Mutating a minibinder against the beta sliding clamp

The binder covered a surface of the Flavobacteriia beta sliding clamp made of two exposed strands, with neighboring loops and helices that offered hydrophobic side chains. All structures and binding outcomes here were computed by a model, and none was measured in an experiment.

Target sequence: MKFIVSSAQLLKQLQILGGVINANNTLPILDNFLFEIEDNNLKISSSDLETTMSSVLEVEADSNGIIAIPAKLLLDTLKTFPEQPLTFTVEENNTIEISSNSGKYALAYASGEEFPAAVTLDSPSTTMIKGSVLSVAISKTIFDSYL

Starting binder: NDDDDEDEPKAIIVPSAYIKDGDLYAVASIKFTSDSDKEVEYEELLLEVKTGKYEATKNIKNKDNDKVIIWKAPGFPIKGDDDVKVTVVSRKKQ

Folding the sequences together gives this model.
Amino acid sequence: MKFIVSSAQLLKQLQILGGVINANNTLPILDNFLFEIEDNNLKISSSDLETTMSSVLEVEADSNGIIAIPAKLLLDTLKTFPEQPLTFTVEENNTIEISSNSGKYALAYASGEEFPAAVTLDSPSTTMIKGSVLSVAISKTIFDSYL
Amino acid sequence: NDDDDEDEPKAIIVPSAYIKDGDLYAVASIKFTSDSDKEVEYEELLLEVKTGKYEATKNIKNKDNDKVIIWKAPGFPIKGDDDVKVTVVSRKKQ
Repeated sequence: MKFIVSSAQLLKQLQILGGVINANNTLPILDNFLFEIEDNNLKISSSDLETTMSSVLEVEADSNGIIAIPAKLLLDTLKTFPEQPLTFTVEENNTIEISSNSGKYALAYASGEEFPAAVTLDSPSTTMIKGSVLSVAISKTIFDSYL
Repeated sequence: NDDDDEDEPKAIIVPSAYIKDGDLYAVASIKFTSDSDKEVEYEELLLEVKTGKYEATKNIKNKDNDKVIIWKAPGFPIKGDDDVKVTVVSRKKQ
């Protein structure tokens, strides 16, 4: 698995997702971001078991795959790069190589199979609200018209 | 006519949201259709917020059987033109 992504774009999204990750996890896989590639879409997830956050990036990828990358180490590494394209290459020895204009870095990765799966429940209820409406005032619940 | 209502919904869960001090709050409101329905416990709720490229979910234990559950969503960018989708899914106690 090999993909190309903007360093600045990736760092921005990882900093937001990093807000969900606890400093001290009893389940070690939660110290990681989950990276999932399907076609040219990279989905990145973080979790603390109760909260899951994810985002999607368009990337140039040669194959699909699922890996877990250490969050703190990845964030610290990305902060050293100026804005540039980065090439991520998954190696057979449980490492991922990050190739930049100035050099190469290698990080250990883990299998994404232990990452918490989404829970599916019955009877979803959904609403859609514009961001501009949400910034104005208190939302109301309308019950009387449905009883 | 009471015969028409034997299979009526026992509770309705209504999703909503609001912003306070720049933070997004997702809300699940549970409304019961009769007094007997108030004995039904909703043990677990999944709240989902989705906007733009981001989504977040929260599993909430409702052990006190609250009728209004509020979750402060993680911080992600929301623009005025963005749609914010709030979804609530529930599971009754087994």

Binder strand 4 paired, backbone to backbone, along target Glu50 to Val56, while strand 6 paired along target Ser125 to Ile129. Each step mutated the best design so far and was compared with it.

Step 1. Lys31Phe replaced a lysine on binder strand 2 that had no lasting contact with the target. The prediction flagged it as possibly neutral for affinity, and the starting design stayed. Phenylalanine found no stable partner either, which probably left its ring nothing to contribute.

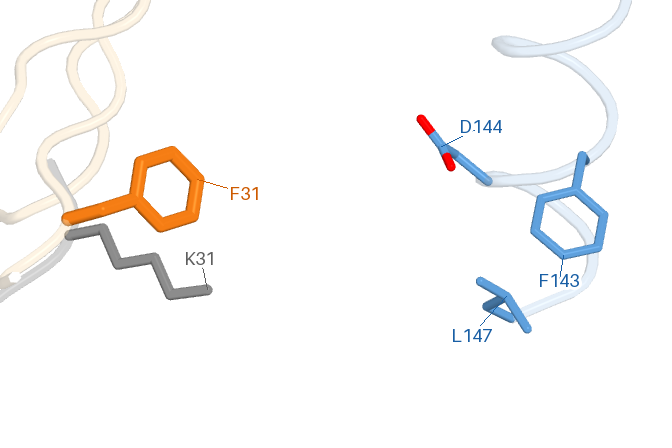
Lys31Phe near target Phe143, Asp144 and Leu147, with the old side chain gray, the new one orange and target residues blue. Only one of the repeated predictions is pictured each time, with dashes for its possible hydrogen bonds; a bond that most other predictions lack is treated as absent in the text.

Step 2. Lys31Gly removed the same unengaged side chain altogether. Honestly, the mutant looked like a wash in the model and was set aside. Glycine also made no consistent contact, suggesting that the interface did not depend on this side chain.

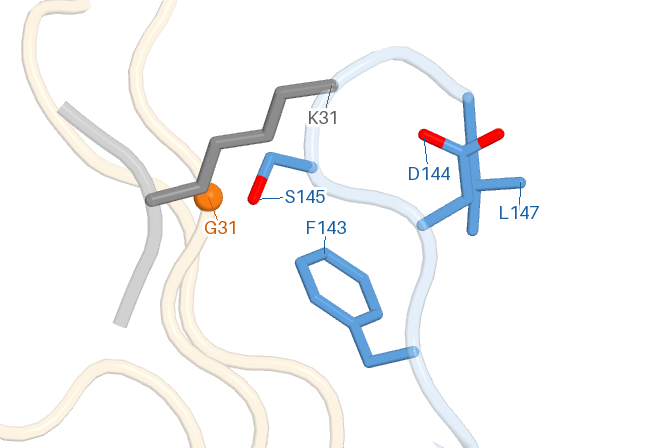
Lys31Gly near target Phe143, Asp144, Ser145 and Leu147.

Step 3. Ile19Thr+Val84Trp changed residues on binder strands 1 and 6 that both rested against target Leu134, with Val84 also backbone-bonded to target Ile129. The predicted binding outcome was about even, so neither was kept. Trp84 preserved both of valine's contacts, while Thr19 left Leu134 and only grazed target Ile138. Both mutations may have been tolerated, or their effects may have cancelled.

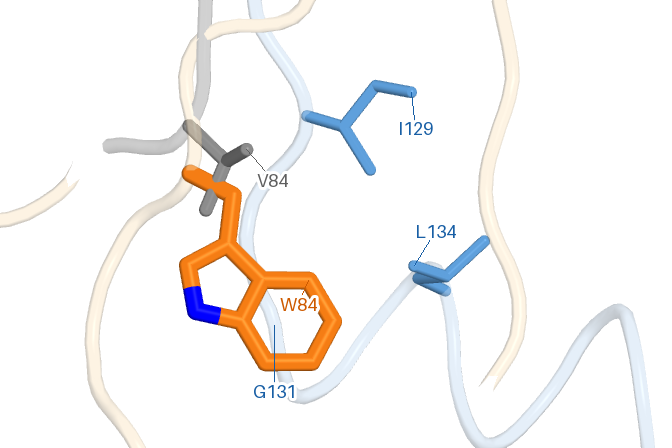
Val84Trp beside target Ile129, Gly131 and Leu134.

Step 4. Val88Leu lengthened a strand 6 residue whose backbone paired with target Ser125. It was a loss for predicted binding and was dropped. Leucine kept the same hydrogen bond, so the contacts did not explain the result, although valine's branched shape generally suits strands better.

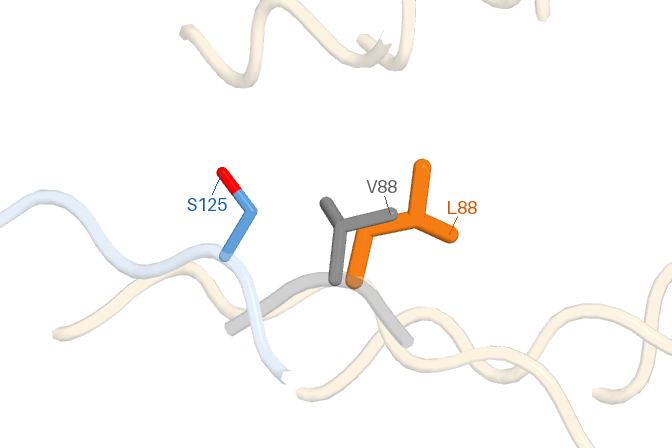
Val88Leu beside target Ser125.

Step 5. Lys31Met put a flexible, uncharged side chain in place of the strand 2 lysine, which lacked a regular target partner. The model flagged it as another possible no-op for affinity, and lysine stayed. Methionine did not engage the target either, consistent with a position outside the working interface.

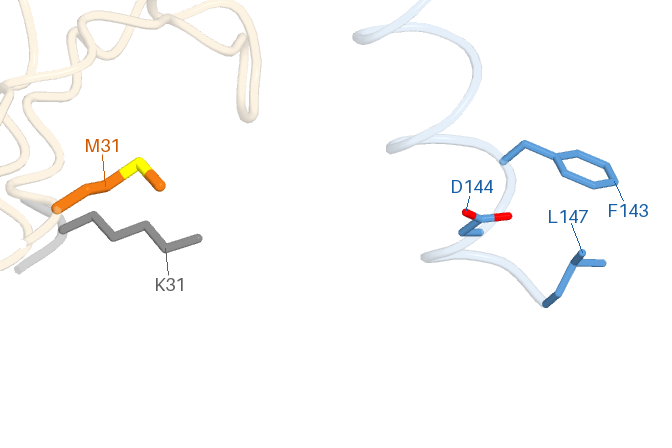
Lys31Met near target Phe143, Asp144 and Leu147.

Step 6. Asn59Tyr+Gly80Leu changed a strand 4 residue backbone-bonded to target Glu50 and a loop glycine hydrogen-bonded to target Ser132. Frankly, this mutant looked like a large improvement in predicted binding, and both mutations were carried forward. Both backbone pairings survived and Tyr59 now lay against target Val119, though position 80 gave up its additional bond to Ser132. Binder Lys58 and Val86 also lost their packing with target Thr51 and Thr127, respectively. Covering the hydrophobic valine with a ring may have helped, as may a less flexible loop, but neither mutation was tested alone.

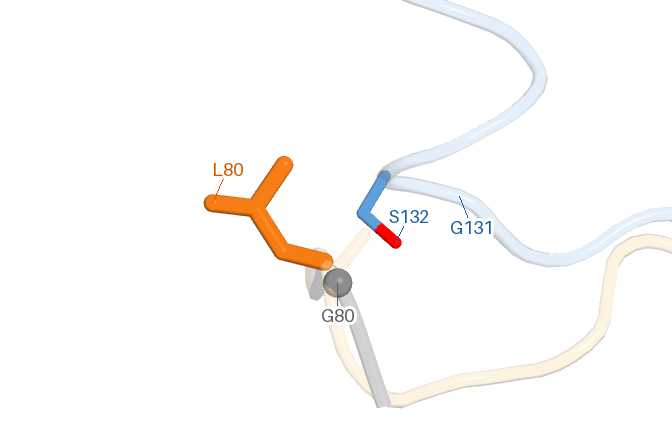
Gly80Leu beside target Gly131 and Ser132.

Step 7. Ser90Arg placed a long, positive side chain on strand 6, where serine had paired with the backbone of target Asp122. The computed binding outcome, against the best design so far, was a large loss, so serine stayed. Arginine merely brushed Asp122, and the backbone bond was gone. Its bulk probably disturbed the pairing, and a new hydrogen bond from binder Tyr54 to target Gln13 did not compensate.

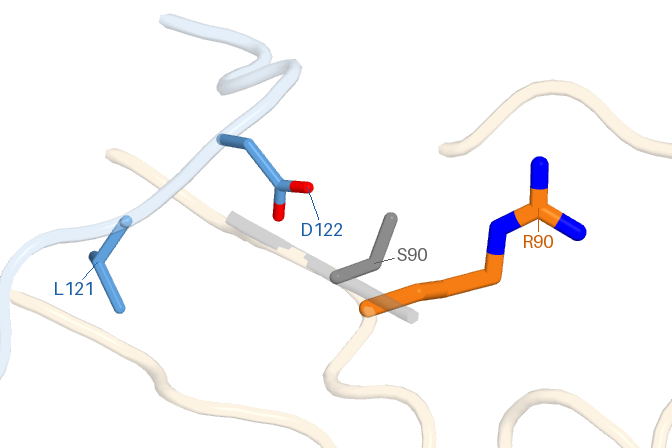
Ser90Arg beside target Leu121 and Asp122.

Step 8. Ile19Ser+Tyr59Arg replaced the binder residues lying against target Leu134 and Val119, respectively. The pair was a loss for modelled binding and was discarded. Ser19 hydrogen-bonded to the Leu134 backbone and touched target Ile138, while Arg59 kept both of tyrosine's contacts. With so much retained, the contacts gave no clear explanation, though the more polar side chains may have covered these hydrophobic spots less well.

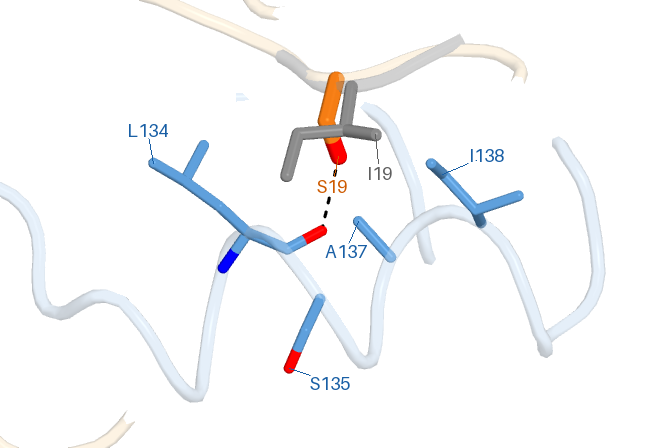
Ile19Ser beside target Leu134, Ser135, Ala137 and Ile138.

Step 9. Ile19Val+Asp82Trp shortened the isoleucine touching target Leu134 and enlarged a loop residue backbone-bonded to target Gly131. The prediction flagged a possible large loss of affinity, and neither was kept. The binder shifted, Val19 lost its hold on the target, and Trp82 met target Val136 instead of pairing with Gly131. Binder Val84 also left target Leu134, and binder Val89 left target Leu121 and Pro124. The bulky ring may have displaced strand 6, but its effect could not be separated from that of Val19.

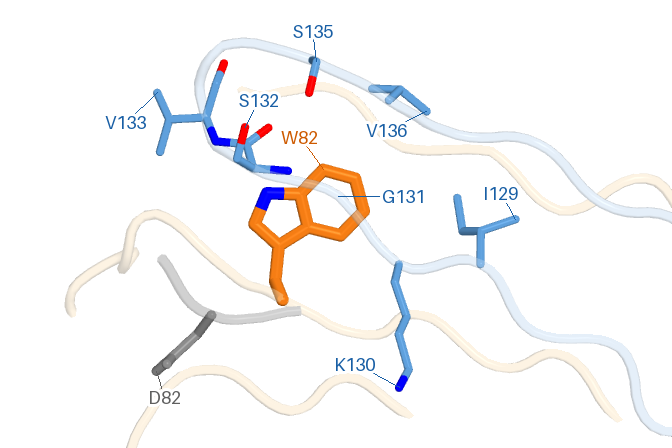
Asp82Trp near target Gly131 and Val136, with the earlier binder laid onto the variant's pose.

Step 10. Leu45Val shortened a strand 3 residue that only just reached target Leu121. In truth, the mutant looked like a step backward in the model, and leucine stayed. Valine had no dependable target contact. So light a touch hardly explained the decline, and leucine may also have supported the binder's own fold.

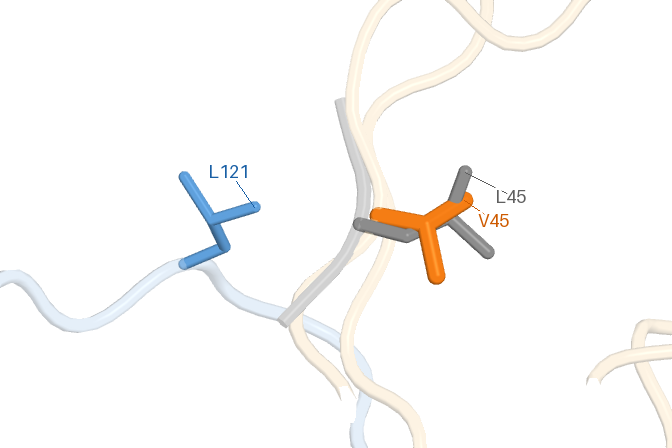
Leu45Val near target Leu121.

Step 11. Pro15Tyr replaced a strand 1 proline nestled against target Ser125, Thr126 and Thr127. The predicted binding outcome was a loss, so proline remained. Tyrosine reached target Ile129, Gly131 and Leu134 in a shifted pose, in which binder Ala56 and Pro74 left target Met53, and Pro74 also left target Val20. Making room for the large ring apparently cost hydrophobic packing elsewhere.

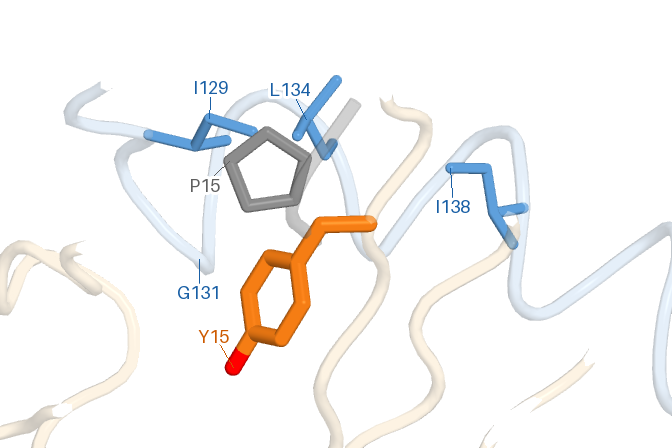
Pro15Tyr near target Ile129, Gly131 and Leu134, with the earlier binder laid onto the variant's pose.

Step 12. Val86Glu introduced a negative charge midway along strand 6, where valine paired with the backbone of target Thr127. It was a large loss for predicted binding and was rejected. The model could not place this binder reliably, so no new contacts could be read. The charge may have been hard to bury, or may have unsettled the strand.

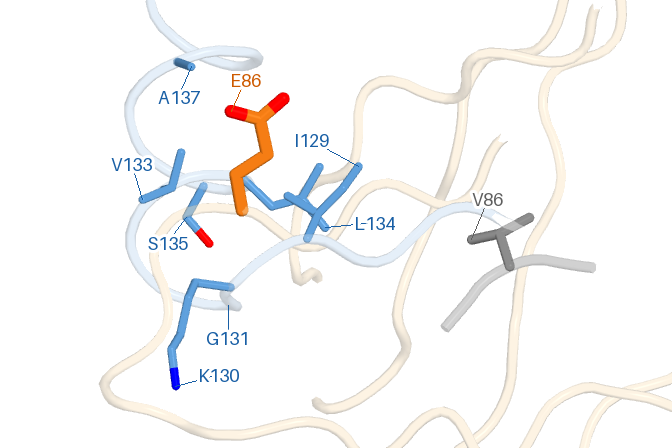
Val86Glu laid onto the earlier design's pose, with target Ile129, Lys130 and Leu134.

Step 13. Tyr54His+Leu80Asp changed a strand 4 tyrosine resting on target Ile16 and Ser55, and the loop leucine backbone-bonded to target Ser132. The model flagged a possible affinity loss, and both were dropped. His54 kept Ser55 and hydrogen-bonded to target Gln13 but left Ile16, while Asp80 kept its bond and also leaned on Ser132. Uncovering the hydrophobic Ile16 was one plausible cost, and the new loop charge another.

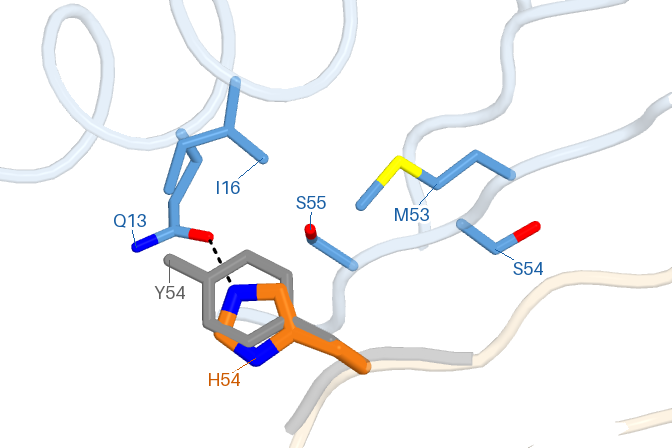
Tyr54His beside target Gln13, Ile16 and Ser55.

Step 14. Glu55Asp+Thr87Lys altered both pairing strands. Binder Glu55 had formed a salt bridge with target Lys43 and hydrogen bonds with target Ser54, while binder Thr87 hydrogen-bonded to target Thr126. Honestly, the mutant looked like a setback for predicted binding, and it was not kept. Asp55 retained only the backbone bond to Ser54, and Lys87 just skimmed target Pro124 to Thr126. Aspartate was probably too short to reach its partners, and lysine lacked threonine's hydroxyl, so either could have contributed.

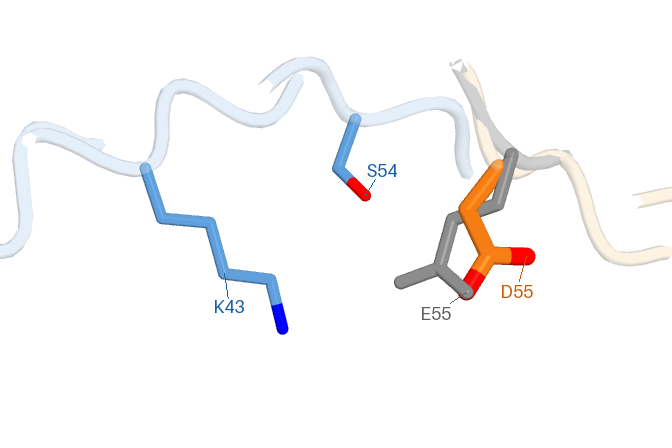
Glu55Asp beside target Lys43 and Ser54.

Step 15. Tyr54Ile+Pro77Arg replaced the strand 4 tyrosine and a loop proline that both covered target Ile16. The computed binding outcome was a loss, leaving the best design so far unchanged. Ile54 touched target Gln13 and Ile16, but Arg77 found no steady partner, and binder Pro74 left target Met53. Thinner packing by the loop may have been responsible, though losing the aromatic ring could also have mattered.

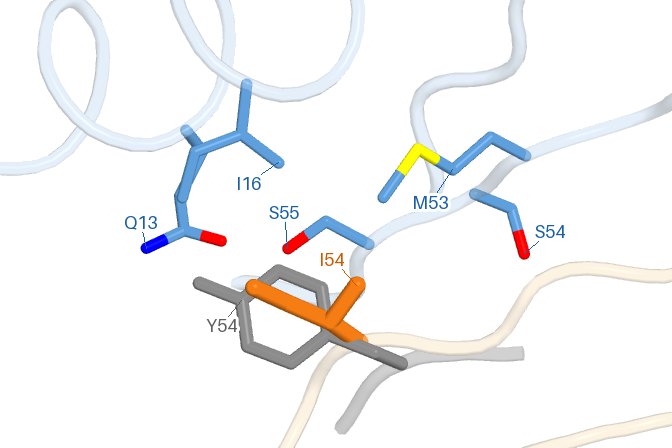
Tyr54Ile beside target Gln13, Ile16 and Met53.

Step 16. Val89Tyr enlarged a strand 6 residue that sat against target Leu121 and Pro124. It was a gain for predicted binding and was kept. Tyrosine held both contacts and added target Asp122, while binder Leu46 now met Leu121 and binder Thr87 met Pro124. The broad ring probably covered this partly hydrophobic loop more fully than valine had.

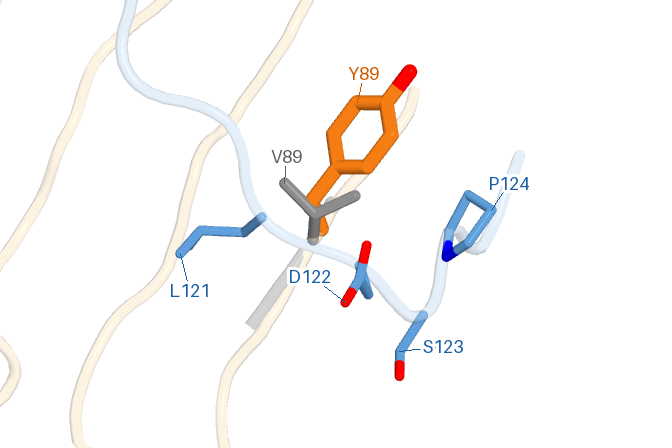
Val89Tyr beside target Leu121, Asp122, Ser123 and Pro124.

The best design overall carried Asn59Tyr+Gly80Leu+Val89Tyr. It was predicted to bind far better than the start, with a confidently modelled interface.

Final binder: NDDDDEDEPKAIIVPSAYIKDGDLYAVASIKFTSDSDKEVEYEELLLEVKTGKYEATKYIKNKDNDKVIIWKAPGFPIKLDDDVKVTVYSRKKQ

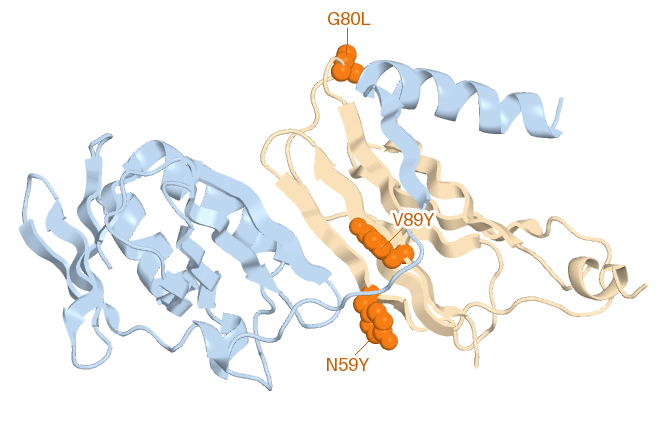
The final complex, with the target pale blue, the binder pale orange and the side chains from Asn59Tyr+Gly80Leu+Val89Tyr as orange spheres.

For this target, the predictions favored backbone pairing along both exposed strands, carried by binder positions 53 to 59 and 80 to 90, with hydrophobic cover alongside. They favored tyrosine at 89 over target Leu121 and Pro124 and, as a pair, tyrosine at 59 by target Val119 with leucine at 80. Compact residues were preferred at binder Pro15, Val86, Val88 and Ser90, as was leucine at 45, while position 31 was indifferent to every mutation tried.

Less certainly, because the mutations came in pairs, the predictions favored binder Tyr54 and Pro77 over target Ile16, binder Ile19 by target Leu134, and the polar binder residues Glu55, Asp82 and Thr87. They disfavored negative charge at 86, bulk that broke backbone pairing or shifted the pose, and most exchanges of hydrophobic cover for polar side chains, even those that added a hydrogen bond.